The target is the DUF7668 domain-containing protein from Acinetobacter.

Target sequence: MITDVPVVYDKETASQVPTVWRETLIRIVEAFKNNDLSAISRIEGVQNIELEHLQEIAENITDYGETLVSLPDETWKTSQALWMGFCWDVILDLFTEREGRSDLILSIRVFETDGVFDYSIQDIYVP

Starting antibody Fv, numbered sequentially along each chain: VH: EVQLVQSGAEVKKPGSSVKVSCKASGYTFNKYAISWVRQAPGQGLEWMGEIKPIFGTTYYAQKFQGRVTITADESTSTAYMELSSLRSEDTAVYYCARADKVVSANIAYWGQGTLVTVSS VL: NFMLTQPHSVSESPGKTVTISCTRSSGDIRITHIQWYQQRPGSAPTTVIYRNNKRPSGVPDRFSGSIDSSSNSASLTISGLKTEDEADYYCQSLDPFFRQVVFGGGTKLTVL

Modelled complex:
């Protein structure tokens, strides 16, 4: 049922987001969608982040002026990951009620230690 | 009213450094990134880097990595750009700038520009 | 990273229409937004188009922006040209990988 997208170690070419990361990314977006920032600390593999920083990121969504929806399967067609030599830089397209695909992205860095992935929330903004 | 007011023109010798200031007013300073963009005489716009003051996060254009340092002082609402090892091709007008919204790529607010002349 | 390529200059008569192109060298132009700036001599740039096709308040509706995915390019179109439109025009985008701002080389518009 789910098409497997592998983790790619290519500094030159962005890939689709690896399937193994998608559940964690969905849970991060759900936390922002529900304005439940405390849920972030309960997501396995997500690096600690100051509540003030999470609140600043959430305010970016408010400043954008639309309402997030749960990530649809369409996001996996357009979202990208790039290997940077020590981590991946992930650009995840966000969706809103009125727009469908929005101008917002979630920026995440993904780190690997012994086959286990950690996720560092960077920002939500309009590229 | 958002305003970005830059320090005055400077004349520098090759091999020296310059530090340009950008005093911000009319908004919450630490929420918005401040970008630095330069323009040599008769040439195009060239992005140098930016800082988001609340966490001191910086991004530098690859061309300037290692020569440019961007800082911010929240207590004075002032951003700084320092360019080292100056060469004659660094002669340019240097702008600080800010997006129209926190989440926008539209660089809507520009300082008046600071002319830096590098000559022997 | 990618480059944004603009024609060096364009010219057209008052009342006519001009189009300035901005071609992205690699990666899909639709991934990020294109801004357009107008710059008159001795002044800082001002935004005339943001997010591909939106006008800031105060910018006349004769300024418009568009994206052509088949040529991987953006266009600024200025209709009903006026002598006051004579300026340099820059496109700008962002590479979200490494968060790099990219400007086009600029286009000098002459209104003859």

All structures and binding effects here are computed, not measured.

The first candidate combines VH V103I, VL H33N and VL L94V, and its predicted affinity comes out behind the starting parent's. In CDR-H3, the isoleucine keeps target Y64 and V126 but trades N60 for Y125. VL N33 still hydrogen-bonds to target D103 but loses the histidine's packing there and its bond to the P127 backbone. VL V94 stays against target P127. Elsewhere, contacts both form and break, and no single mutation can be blamed.

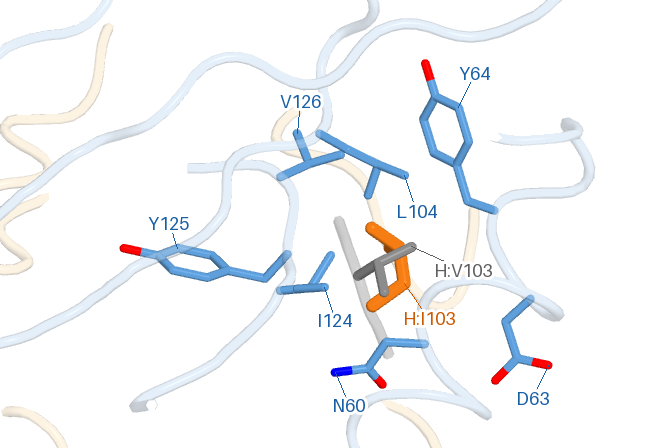
VH V103I near target N60, Y64, Y125 and V126, with the old side chain gray, the new one orange and the target blue. The close-ups each come from a single predicted structure, whose polar contacts are dashed; some don't hold up in repeat predictions, and the text doesn't count them.

VH A105F with VL P96W appears to compromise predicted binding severely. In the parent, VH A105 grazes target V126 and P127, while VL P96 in CDR-L3 rests on target I91. The candidate yields no reliable pose. One or both large rings may crowd the interface.

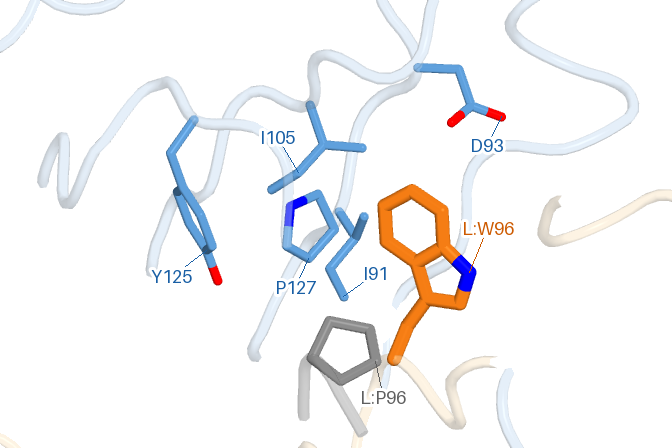
VL P96W beside target I91, I105 and P127.

Model output for VH V103M alone: greatly impaired binding. The valine sits against target N60, Y64 and V126, whereas the methionine candidate cannot be placed with confidence. This site may prefer a compact, beta-branched side chain to a long, flexible one.

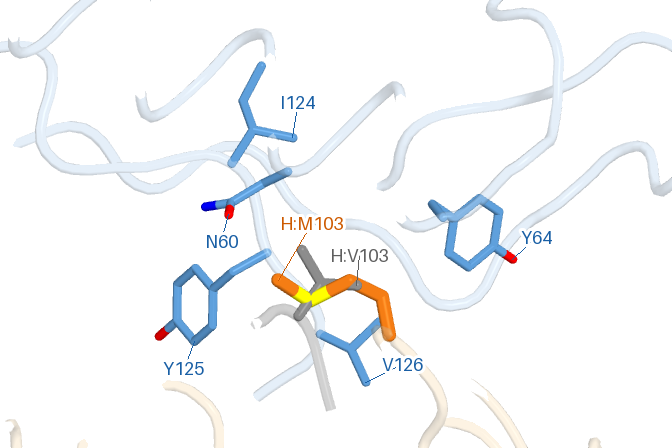
VH V103M among target N60, Y64 and V126.

Set against the parent, VH V103S with VL T32M comes out far behind in predicted affinity. Serine offers little of the nonpolar surface that valine lays on target Y64 and V126, and methionine lengthens a CDR-L1 residue lying against target P127. Either could be harmful, and there is no dependable pose to inspect.

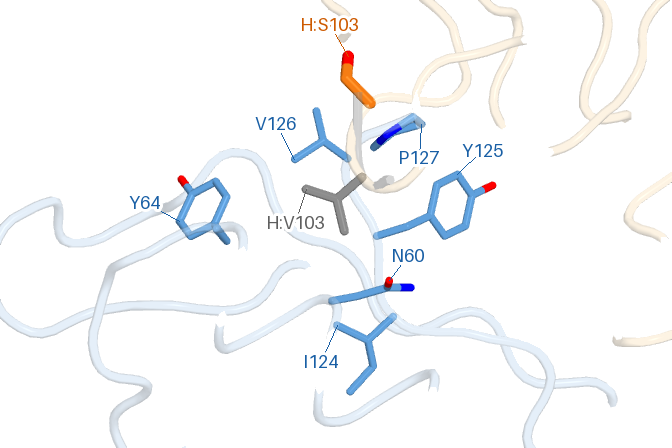
VH V103S with target N60, Y64 and V126.

VL F97R appears to weaken modelled binding sharply. This CDR-L3 phenylalanine nestles among target A14, Q80, A81, L82, D89 and I91, and with arginine the binding geometry becomes uncertain. Despite the nearby acid, this largely nonpolar patch seems to suit a hydrophobic ring better than a charge.

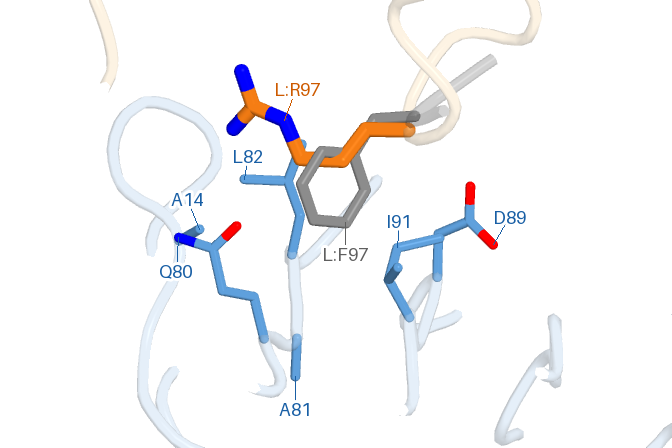
VL F97R laid onto the parent's pose, among target A14, Q80, A81, L82, D89 and I91.

For VH I54K with VL H33N, the model reports improved binding, and this becomes the parent. In CDR-H2, the lysine only brushes target E56, as the isoleucine did. VL N33 keeps the hydrogen bond to the target P127 backbone and gives up D103. A positive charge near the acidic helix may help, but the contacts do not clearly explain the gain.

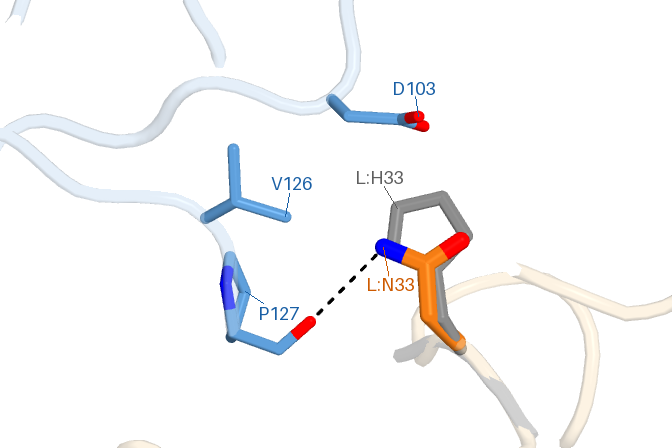
VL H33N beside target D103, V126 and P127.

The predicted affinity of VH V103I, now on its own, comes out ahead of the parent's, and the mutation is kept. Here the valine touches target N60, Y125 and V126, but the isoleucine only V126. Meanwhile VH K54 and VH K101 gain salt bridges to target E56, and VH K101 also bonds to its backbone, although VL R99 loses its bridge to target D123. The benefit may therefore be indirect, through how the loops sit. The first candidate had the same mutation with different companions, so a losing combination does not rule out its parts.

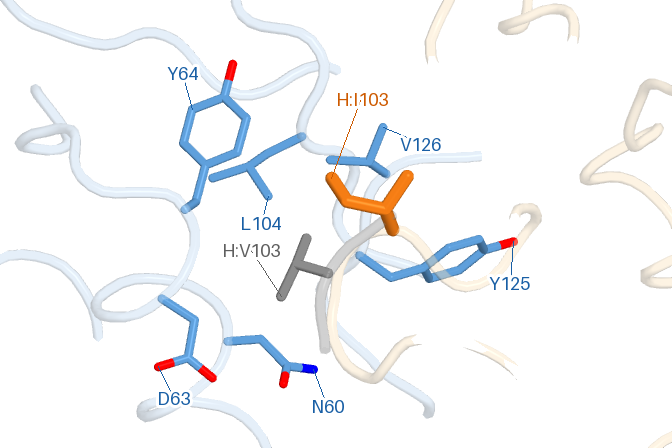
VH V103I near target N60, Y64, Y125 and V126.

Together, VH K54D, VL F97Y and VL F98I appear to compromise computed binding heavily, and no trustworthy pose emerges. VH K54 now pairs with target E52 and E56, which would probably repel aspartate. Tyrosine adds a hydroxyl at the patch around target L82 and I91, and isoleucine removes the ring lying on target L82 and M84. Their shares of the loss cannot be separated.

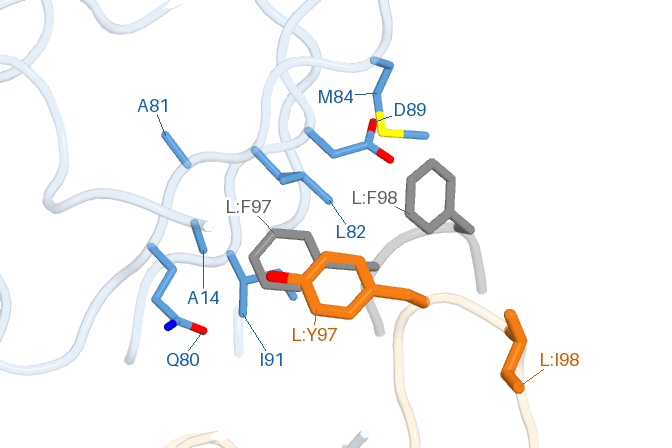
VL F97Y and VL F98I with target L82, M84, D89 and I91.

Model output for VH F55L with VH V102L: essentially unaltered binding, so the parent stays. VH L55 keeps target H53 and adds E52. VH L102 retains the backbone hydrogen bond with target V126 and spreads from N60 onto D63, Y64 and V126. The broader packing brings no net gain, perhaps offset by the lost salt bridge from VH K101 to target E56.

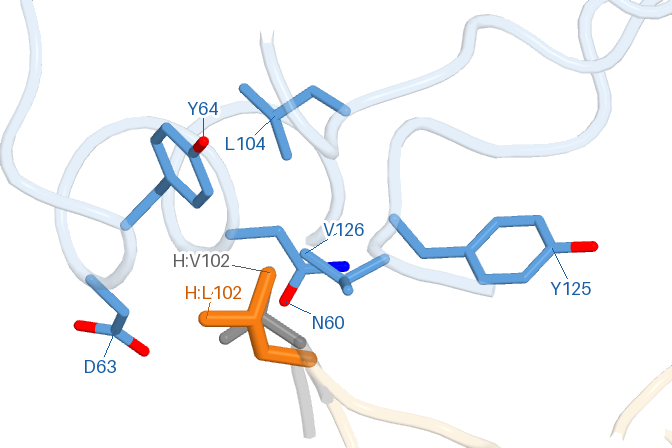
VH V102L among target N60, D63, Y64 and V126.

VL R30G comes out about even with the parent in predicted affinity and is not carried forward. Neither residue at this CDR-L1 position holds a lasting contact with the target, which suggests that the arginine is dispensable here.

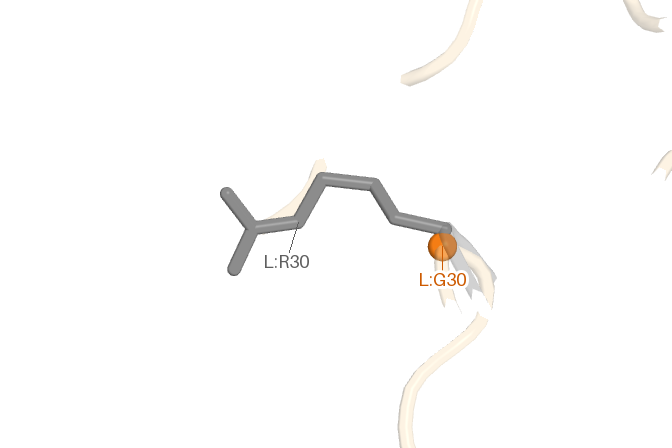
VL R30G, with no target residue close enough to draw.

VH F55H with VL R99G appears to damage predicted binding badly, leaving the pose unresolved. Histidine puts a more polar ring where VH F55 meets target H53. VL R99 only skims target Y125 in this parent, but glycine could loosen CDR-L3. These modest contacts do not by themselves account for so large a drop.

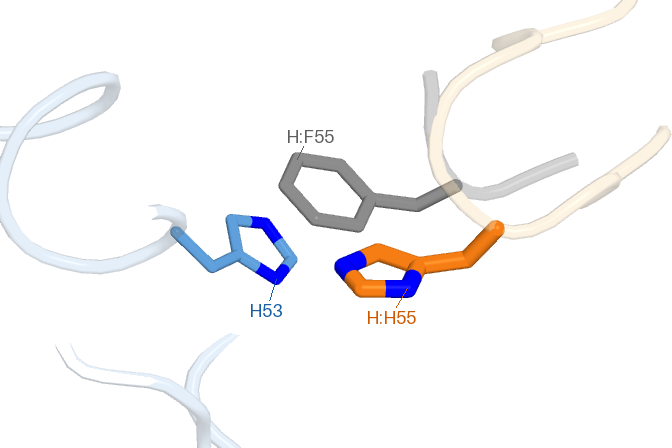
VH F55H laid onto the parent's pose, beside target H53.

For VH S104R, VL N33H and VL P96V, the model reports little change in binding, and the parent stands. Where serine made only glancing contact, VH R104 forms a salt bridge with target D123, lies on Y125 and pairs backbones with V126. VL H33 regains target D103, and VL V96 reaches target P127 as well as I91. Losses may cancel these gains: VH K101 drops its salt bridge to target E56, and VL F98 its backbone bond to target D89.

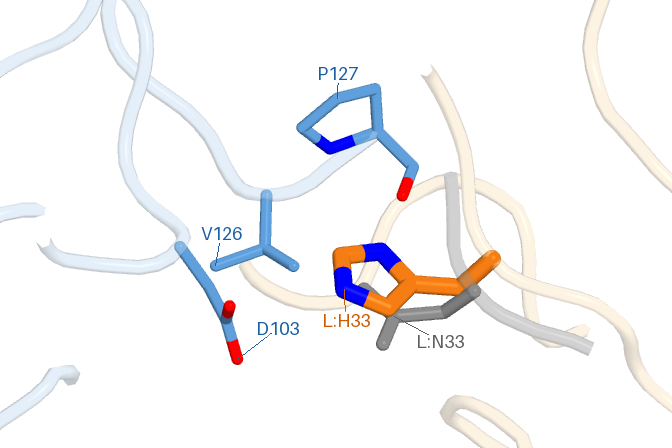
VL N33H near target D103, V126 and P127.

With VH A33E, VH S104K and VL I34V, predicted affinity comes out ahead of the parent's, and all three are carried forward. Like the arginine, VH K104 engages target D123, Y125 and the V126 backbone. VH E33 in CDR-H1 brings a like charge close to target D123, which loses its bridge to VH K52, while VL V34 makes no stable contact. Nearby binder residues gain packing on target Y64, I105 and P127. The lysine is a plausible contributor, but it is not tested alone.

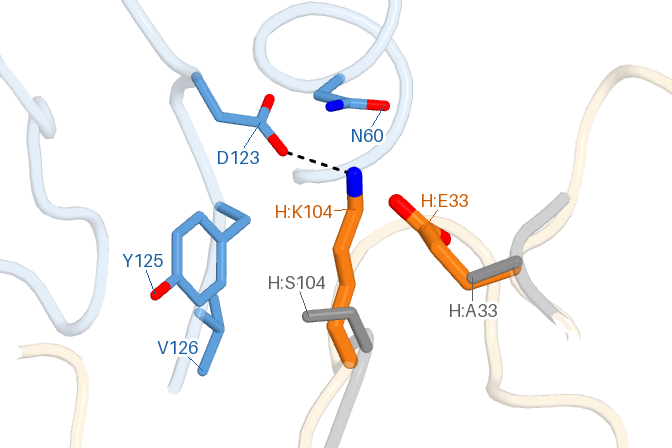
VH S104K and VH A33E with target D123, Y125 and V126.

VH K104F with VL N33P appears to reduce modelled binding greatly. The phenylalanine preserves the contacts with target Y125 and V126 but cannot form the salt bridge to D123. The proline leans on target D103 and P127 without the asparagine's hydrogen bond. Losing either polar link, or constraining CDR-L1 with proline, could explain the fall, which comes despite new bonds from VL R51 to target Y64 and E99.

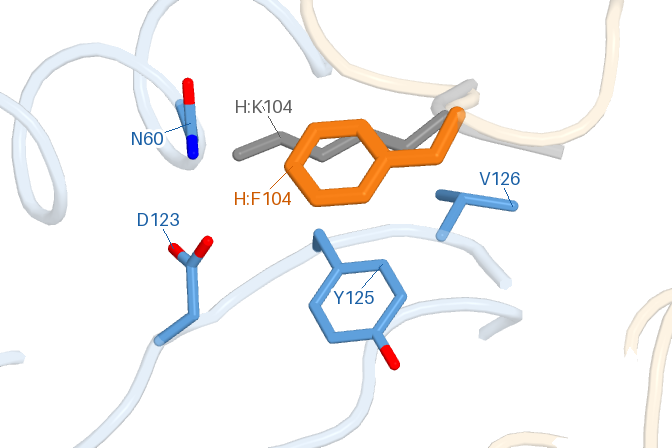
VH K104F beside target D123, Y125 and V126.

Model output for VL L94M with VL P96Y: about the same binding, so neither is kept. The methionine stays on target P127. The tyrosine keeps target I91 and P127, loses I105 and adds a hydrogen bond to Q80. An aromatic ring can evidently fit at VL 96, at least in this setting.

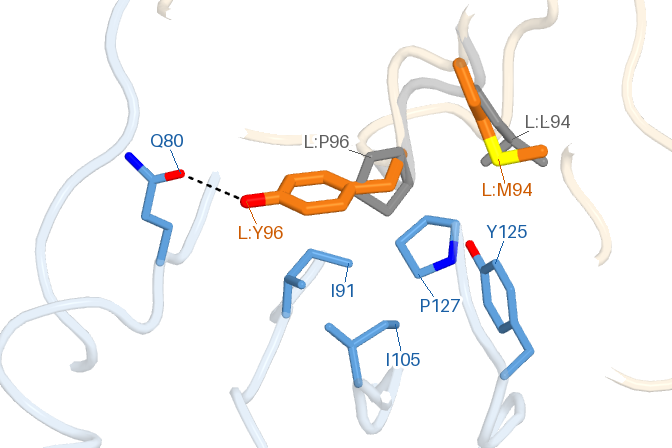
VL P96Y and VL L94M near target Q80, I91, I105 and P127.

The best design overall carries VH A33E, I54K, V103I and S104K with VL H33N and I34V. It is predicted to bind far better than the start, and its modelled interface is confident.

Final sequence: VH: EVQLVQSGAEVKKPGSSVKVSCKASGYTFNKYEISWVRQAPGQGLEWMGEIKPKFGTTYYAQKFQGRVTITADESTSTAYMELSSLRSEDTAVYYCARADKVIKANIAYWGQGTLVTVSS VL: NFMLTQPHSVSESPGKTVTISCTRSSGDIRITNVQWYQQRPGSAPTTVIYRNNKRPSGVPDRFSGSIDSSSNSASLTISGLKTEDEADYYCQSLDPFFRQVVFGGGTKLTVL

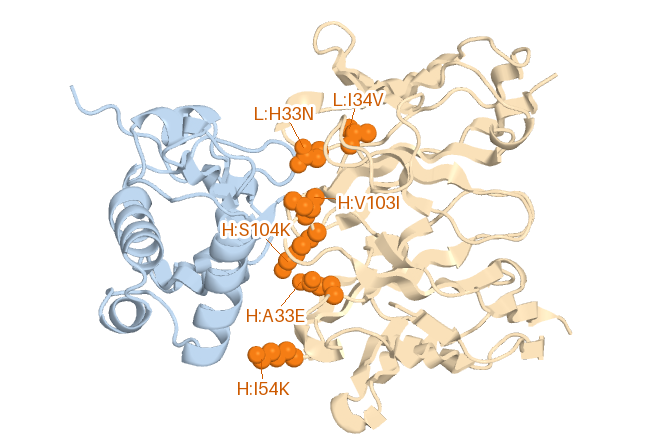
The whole final complex, with the target pale blue, the binder pale orange and the side chains that differ from the start as orange spheres.

The predictions favor positive charge facing the target's acidic helix, with lysines at VH 31, 54 and 101 covering target E52, E56, E59 and D63. They also favor a CDR-H3 that follows the target's C-terminal strand: backbone hydrogen bonds from VH 102 and 104 to target V126, a beta-branched hydrophobic residue such as isoleucine at VH 103, and a basic one at VH 104 for target D123. Phenylalanine suits VL 97, on the patch around target L82 and I91, with VL F98 alongside on target M84 and a hydrogen-bond donor at VL 33 for the target P127 backbone. VL 30, 94 and 96 and VH 102 tolerate some change without predicted gain.

The clearest things to avoid are methionine at VH 103 and arginine at VL 97. Evidence from combined mutations also counsels against an acid at VH 54, serine at VH 103, a bulky ring at VH 105, pairing VH H55 with VL G99, and replacing the polar links at VH 104 and VL 33 with packing alone.